The target is the AP complex subunit sigma from Parabasalia: MAGNVTFLQSEIQMIKFFLIVNRYGQTRLAQYYGERPSIEERQKLESEIIRQCVSRNEQMSFTFHHGDLKIVYKRYLAIYCIATVEEGANEIAVVSFFDFFFQTLREYFGDITEFHILYNLPQCYTALNEIIVDGQVVETSKQKVVTMLNSIYV

The starting design is a 68-residue minibinder: SYLTENELAIFQKSFRKLEQLGKRGSGIKSEKEAKAYMRKNHPQLFDIFDSEQIDELVRYVYKKFMAR

Computed backbone of the complex, before any changes:
Amino acid sequence: MAGNVTFLQSEIQMIKFFLIVNRYGQTRLAQYYGERPSIEERQKLESEIIRQCVSRNEQMSFTFHHGDLKIVYKRYLAIYCIATVEEGANEIAVVSFFDFFFQTLREYFGDITEFHILYNLPQCYTALNEIIVDGQVVETSKQKVVTMLNSIYV
Amino acid sequence: SYLTENELAIFQKSFRKLEQLGKRGSGIKSEKEAKAYMRKNHPQLFDIFDSEQIDELVRYVYKKFMAR
Repeated sequence: MAGNVTFLQSEIQMIKFFLIVNRYGQTRLAQYYGERPSIEERQKLESEIIRQCVSRNEQMSFTFHHGDLKIVYKRYLAIYCIATVEEGANEIAVVSFFDFFFQTLREYFGDITEFHILYNLPQCYTALNEIIVDGQVVETSKQKVVTMLNSIYV
Repeated sequence: SYLTENELAIFQKSFRKLEQLGKRGSGIKSEKEAKAYMRKNHPQLFDIFDSEQIDELVRYVYKKFMAR
């Protein structure tokens, strides 16, 4: 019998939202997946999560809990990538997504700062939407994303 | 917090003009000169961003658009 090889699918749980913020806690990019909270709920939730991320030092874990949400974050020089995921999500896979997204944008722009993001918001969201669909990472080829961006913009 | 729609529009408009200046040859030879030019010609950026953010923006603008 050809065995059904049980593929160890990534246990990446749905990303509920993804933020890029600067070291002052100012949001530069934000994407929610699935049900979008009200503006009031988003402001409160984001503020609390961001405050914790930017106040934590380099010795602390890259994850923490906020209520029922698991928060995964990573600092890249002057900006932070922040995601909320379901309990039980694979934190390493989320950080791999951050690395992948950051490296993709850096290859496309030559470097990456909060100003690259603010000036090129359409390109940043287009790349993000190619990588994540319904809170799940679906594209893992940096070159495919960069090629797609080059074909759409300049 | 987020930039307001107006602040974002101001930033993007100014940034586009700085990019175009660089393409035409700015004559600017240093980050200090770039900052002085930006303060004179794009003063609203200095209201949107604090002094550390401004220095980062000036460095980016100079290196990307002006230092050729």

The site combines a helical patch around the target's Phe115, His116, Leu118 and Tyr119 with a polar loop, Arg23 to Thr27, and the nearby Ala30 and Glu46. The binder meets it with its N-terminus, helices 1 and 4, and the loop residue Phe49. All structures and binding outcomes here come from computation, not measurement.

Below, target residues are labelled as such; all others belong to the binder. Each step mutates the current lead, initially the starting design.

## Step 1

By the model's reckoning, Ser1Tyr + Phe49Val binds more weakly than the current lead. Tyr1 trades serine's backbone hydrogen bonds with target Gly25 and Thr27 for contacts with target Asn22 and Phe115. The smaller Val49 keeps target Phe115 but loses Leu118. The binder shifts, pulling Tyr2 off target Thr27, Ala30 and Glu46. Either mutation could be responsible.

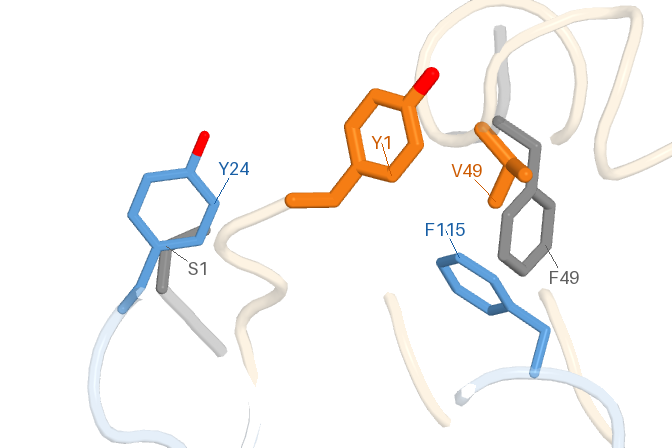
Ser1Tyr + Phe49Val near target Tyr24 and Phe115, with the old binder overlaid on the new pose: old side chains gray, new ones orange, target residues blue. Each close-up shows one of several predicted models, with close polar atoms joined by dashes; only those that persist from model to model count as bonds in the text.

## Step 2

Set against the current lead, Leu3Phe + Phe11Leu has far inferior predicted binding. Leu3 originally rests on target Leu118, and Phe11 spans target Phe115, Leu118 and Tyr119. The variant cannot be placed reliably, so keeping both positions hydrophobic seems insufficient.

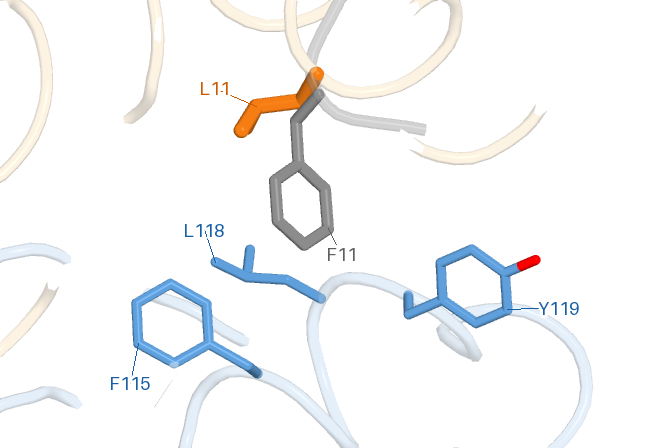
Phe11Leu with target Phe115, Leu118 and Tyr119.

## Step 3

Ala34Leu leaves the predicted hold on the target about the same. Neither side chain makes steady contact from this position in helix 2, which probably explains the indifference. The lead keeps alanine.

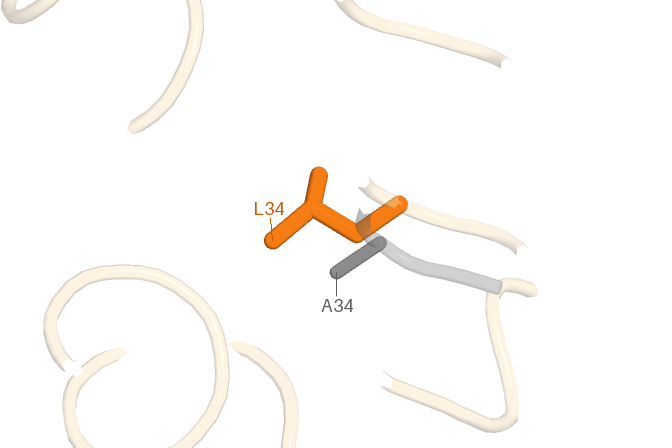
Ala34Leu, with no target residue close enough to draw.

## Step 4

Phe15Tyr + Leu57Ile is expected to weaken binding. In the lead, Phe15 lies against target Tyr119 and Leu57 against target Phe115. Adding a hydroxyl to one and moving a methyl group in the other leaves no dependable pose, and the two effects cannot be separated.

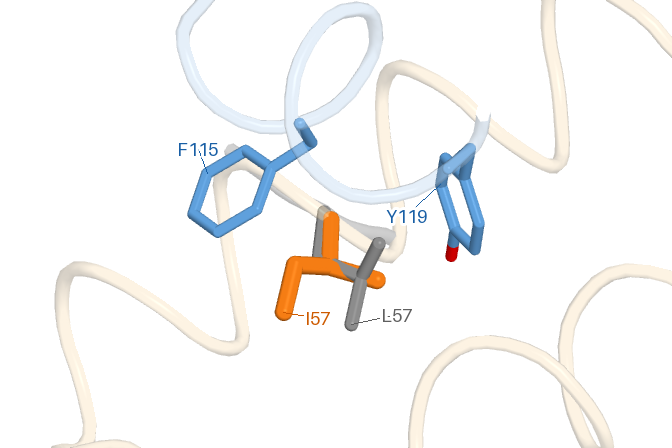
Leu57Ile with target Phe115 and Tyr119.

## Step 5

With Ser1Leu + Leu57Ile, recognition of the target is predicted to deteriorate sharply. The mutations touch both the backbone pairing with the target's loop and the packing on its Phe115, and the binder's placement becomes uncertain. Ile57 is common to this step and the previous one, making it a suspect, though it is never tested alone.

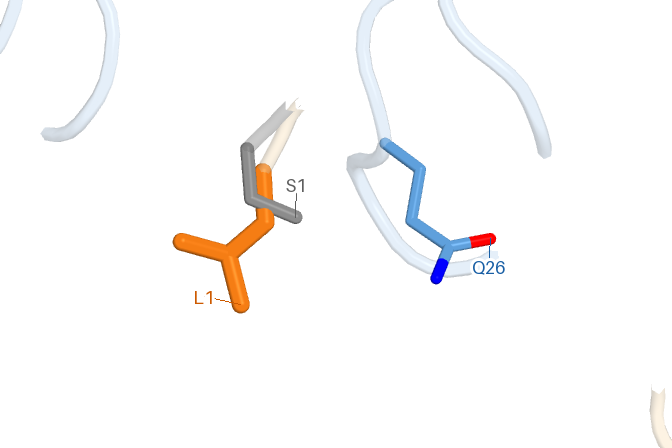
Ser1Leu beside target Gln26.

## Step 6

The model rates Glu56Tyr a much weaker binder than the current lead. Glu56 forms a salt bridge with target Arg23, despite lying near the like-charged target Glu114. With tyrosine, no convincing pose emerges. A bulky, neutral ring apparently suits this charged spot poorly.

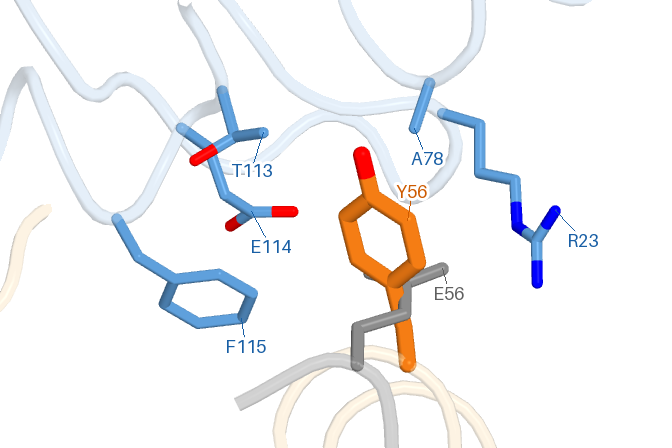
Glu56Tyr among target Arg23, Thr113, Glu114 and Phe115.

## Step 7

Compared with the current lead, Leu57Val + Tyr60Val shows far superior computed binding. Val57 still touches target Phe115. Val60 gives up tyrosine's hydrogen bond to target His116 but packs against both that residue and Phe115. Lys64 now reaches target His116, and Phe65 target Tyr119. Smaller side chains may let helix 4 settle more snugly. This variant becomes the lead.

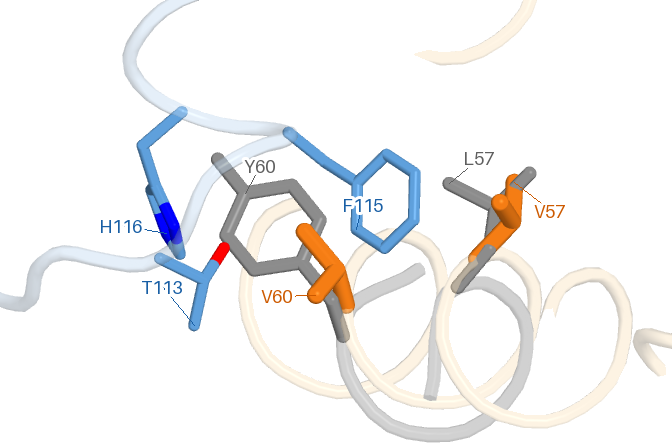
Leu57Val + Tyr60Val facing target Thr113, Phe115 and His116.

## Step 8

Ser1Thr + Tyr2His greatly loosens the predicted hold. Thr1 preserves the backbone hydrogen bonds. His2 still touches target Thr27 and hydrogen-bonds to target Glu46, but loses tyrosine's packing against target Ala30 and Glu46. The smaller ring may fill this spot poorly, although threonine could contribute to the loss.

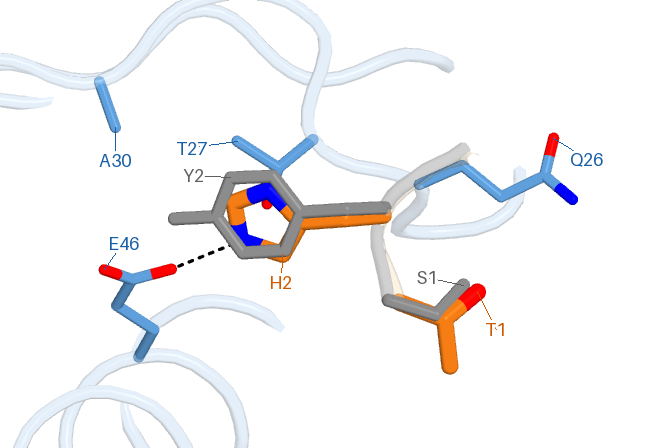
Ser1Thr + Tyr2His with target Gln26, Thr27, Ala30 and Glu46.

## Step 9

There is reason to expect stronger binding from Val57Leu + Lys64Ser. The restored Leu57 packs on target Phe115, as valine does, while Ser64 only grazes the target His116 that lysine leans on. Gln12 gains contact with target Tyr119 and Phe65 loses it; Tyr2 loses its packing on target Glu46.

These exchanges do not clearly explain the gain, but leucine's successful return suggests that Val60 drives step 7. Both mutations are carried forward.

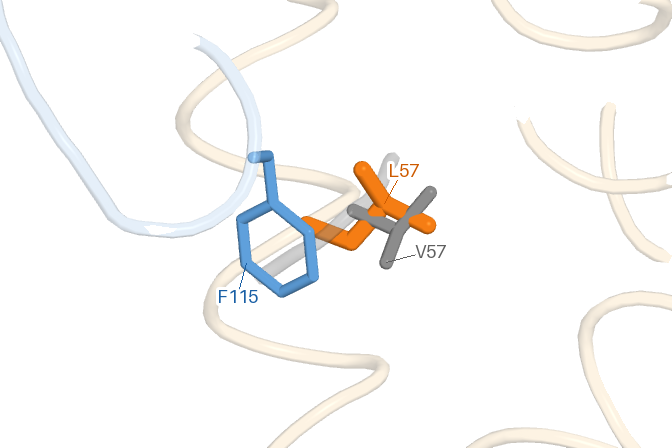
Val57Leu against target Phe115.

## Step 10

Should Glu56Asp + Val60Phe be made, predicted recognition falls steeply. In this lead, Glu56 packs on target Phe115; the shorter Asp56 instead forms a salt bridge with target Arg23. Phe60 keeps target His116 but exchanges Thr113 for Phe115. Meanwhile, Leu8 loses target Leu118, and Gln12 and Arg16 lose target Tyr119. The salt bridge apparently cannot make up for the lost packing.

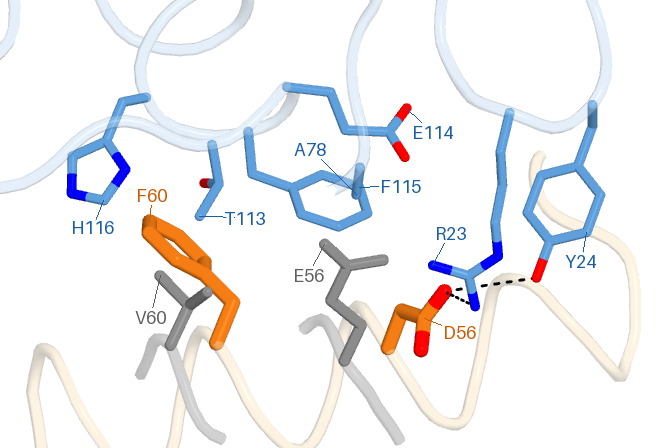
Glu56Asp + Val60Phe with target Arg23, Thr113, Glu114, Phe115 and His116.

## Step 11

By the model's estimate, Phe15Val binds more strongly than the current lead. Valine packs against target Tyr119 just as phenylalanine does, while Gln12 loses its contact with that ring. No new contact accounts for the gain; perhaps a compact side chain fits more easily here. Val15 joins the lead.

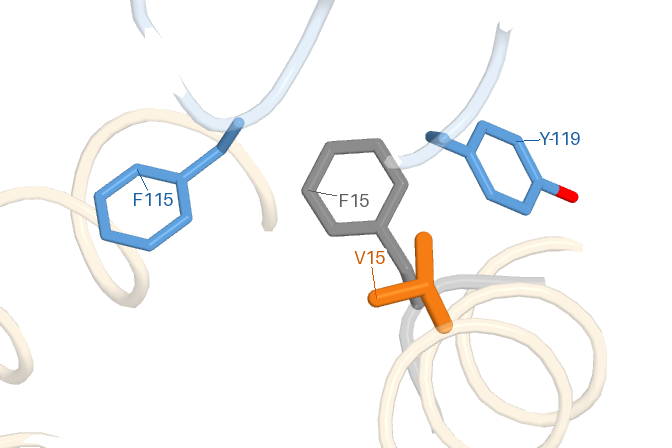
Phe15Val near target Phe115 and Tyr119.

## Step 12

Against the current lead, Phe11Gln has far poorer modelled binding. A polar amide replaces the ring nestled among target Phe115, Leu118 and Tyr119, and the binder no longer finds a reliable position. This single mutation suggests that Phe11 is a hydrophobic anchor.

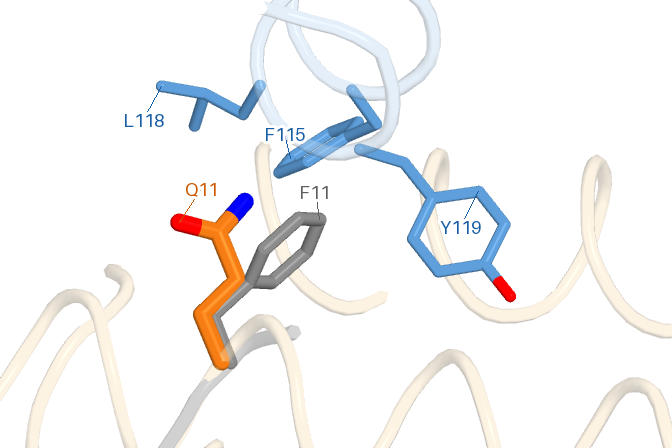
Phe11Gln overlaid on the earlier pose, with target Phe115, Leu118 and Tyr119.

## Step 13

Ser1Asp makes the predicted hold neither appreciably tighter nor looser. Asp1 retains backbone hydrogen bonding with target Thr27, though not Gly25. Since this contact uses the main chain, some freedom in the side chain makes sense. Serine stays.

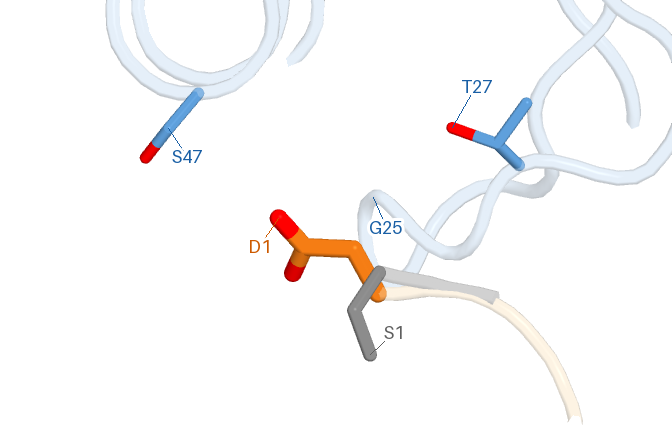
Ser1Asp near target Gly25, Thr27 and Ser47.

## Step 14

Gln53Glu + Val60Phe is expected to leave binding about unchanged. Glu53 stays against target Tyr24, swaps a hydrogen bond with target Gln26 for one with Asn22, and gains a salt bridge with target Arg28, but approaches the negative target Glu114. Phe60 again trades target Thr113 for Phe115. Glu56 pairs with target Arg23, and Phe65 regains target Tyr119.

Gains and costs may cancel, and the lead stands. Because Phe60 is tolerated here, Asp56 looks the likelier liability in step 10.

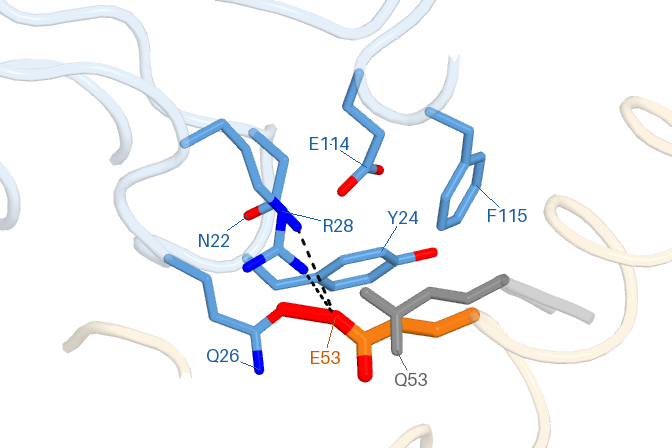
Gln53Glu among target Asn22, Tyr24, Gln26, Arg28 and Glu114.

## Step 15

With Tyr2Phe, recognition is predicted to worsen greatly. Removing just the hydroxyl costs the hydrogen bond to target Glu46 and the packing on target Ala30 and Glu46, leaving the ring on target Thr27. The hydroxyl plausibly holds the whole side chain in place.

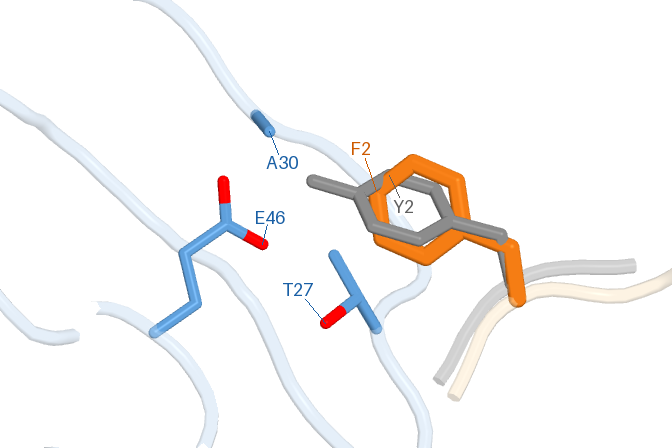
Tyr2Phe with target Thr27, Ala30 and Glu46.

## Step 16

In the model, Tyr2Arg + Val60Ile is a far weaker binder than the current lead. Arg2 keeps target Thr27 and forms a salt bridge with target Glu46, but loses Ala30. Ile60 retains valine's contacts and adds target Phe115. Position 2 is the likelier cause: as with histidine, a polar link seems unable to replace tyrosine's fit.

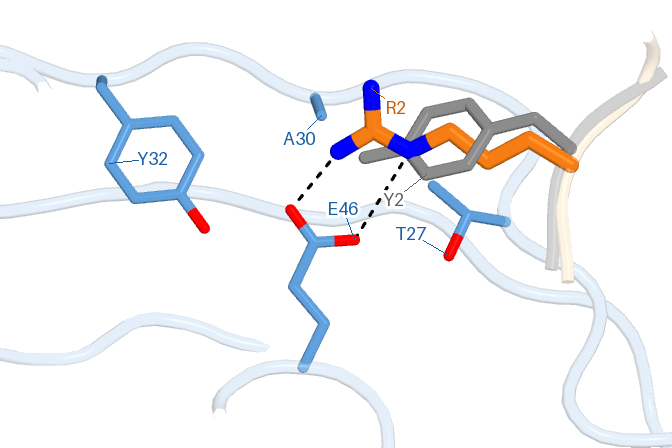
Tyr2Arg with target Thr27, Ala30, Tyr32 and Glu46.

## Step 17

Set beside the current lead, Phe49Tyr has much poorer computed binding. Both rings pack on target Phe115, so the contacts do not explain the drop. The added hydroxyl may be crowded, or buried without a partner.

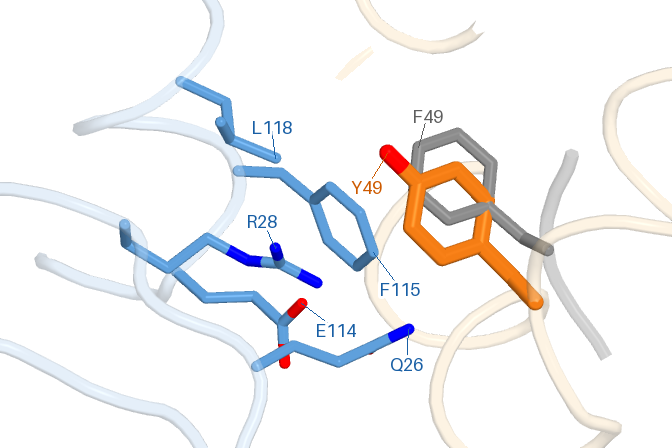
Phe49Tyr among target Gln26, Arg28, Glu114, Phe115 and Leu118.

## Step 18

Phe49His markedly loosens the predicted hold. A smaller, polar ring replaces the one against target Phe115, and no trustworthy pose results. Together with the tyrosine variant, this suggests a preference for a wholly nonpolar ring.

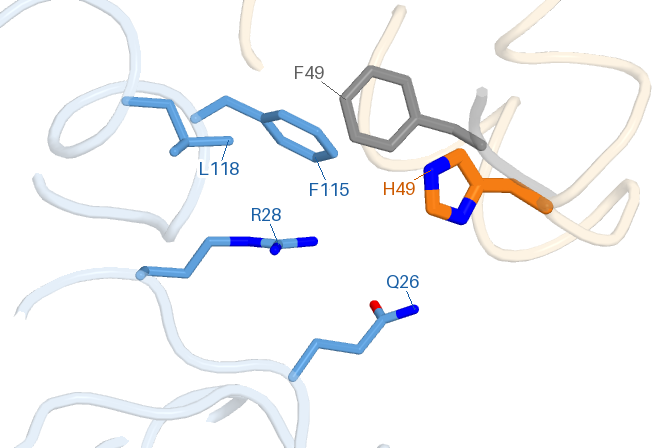
Phe49His overlaid on the earlier pose, with target Gln26, Arg28, Phe115 and Leu118.

## Step 19

Glu52Leu + Gln53Asp is expected to weaken binding greatly. Leu52 forfeits a salt bridge with target Arg23 and a hydrogen bond to target Tyr24, which it now only brushes. Asp53 loses glutamine's contacts with target Tyr24 and Gln26 and sits near the like-charged target Glu114. Both changes plausibly loosen the grip on the loop.

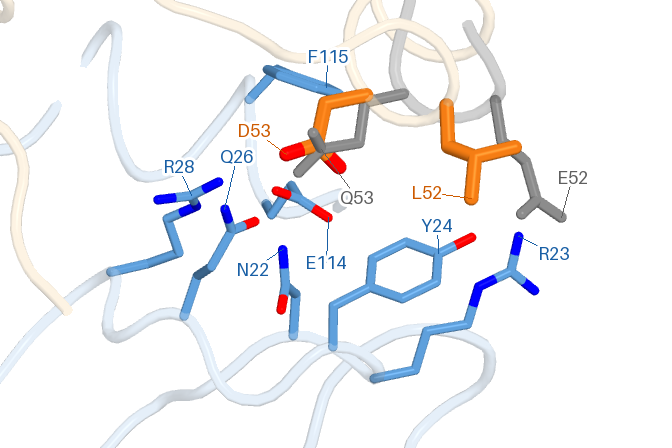
Glu52Leu + Gln53Asp near target Arg23, Tyr24, Gln26 and Glu114.

## The final design

The best design overall is the lead from step 11: SYLTENELAIFQKSVRKLEQLGKRGSGIKSEKEAKAYMRKNHPQLFDIFDSEQIDELVRVVYKSFMAR

It differs from the start by Phe15Val + Tyr60Val + Lys64Ser and is predicted to bind far better. Its confidently modelled interface also includes a salt bridge from Lys63 to target Asp111.

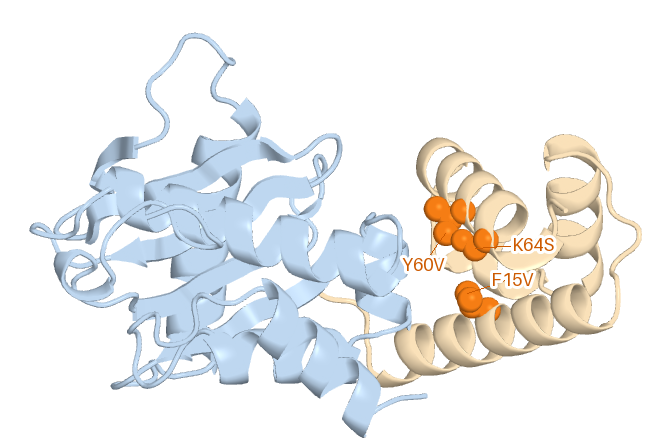
The final complex, with the target pale blue, the binder pale orange and side chains that differ from the start as orange spheres.

## What this target wants

The predictions favor a nonpolar core around target Phe115, Leu118 and Tyr119, built from Phe11 and Phe49 with Leu3, Leu8 and Leu57 alongside. At its edges they favor compact valines at 15 and 60, although 60 can also accommodate phenylalanine alongside Glu53. Ser64 is supported only in combination with Leu57.

On the polar side, they favor Tyr2 for both its ring and its hydroxyl, serine or aspartate at 1 for backbone pairing, and the long polar side chains of Glu52, Gln53 and Glu56 near the target's loop.

They argue against polar replacements at 11 or 49, any tested substitute for Tyr2, tyrosine at 56 and, less certainly, aspartate at 53 or 56 and isoleucine at 57. A new salt bridge is no assurance of better predicted binding when packing is lost with it.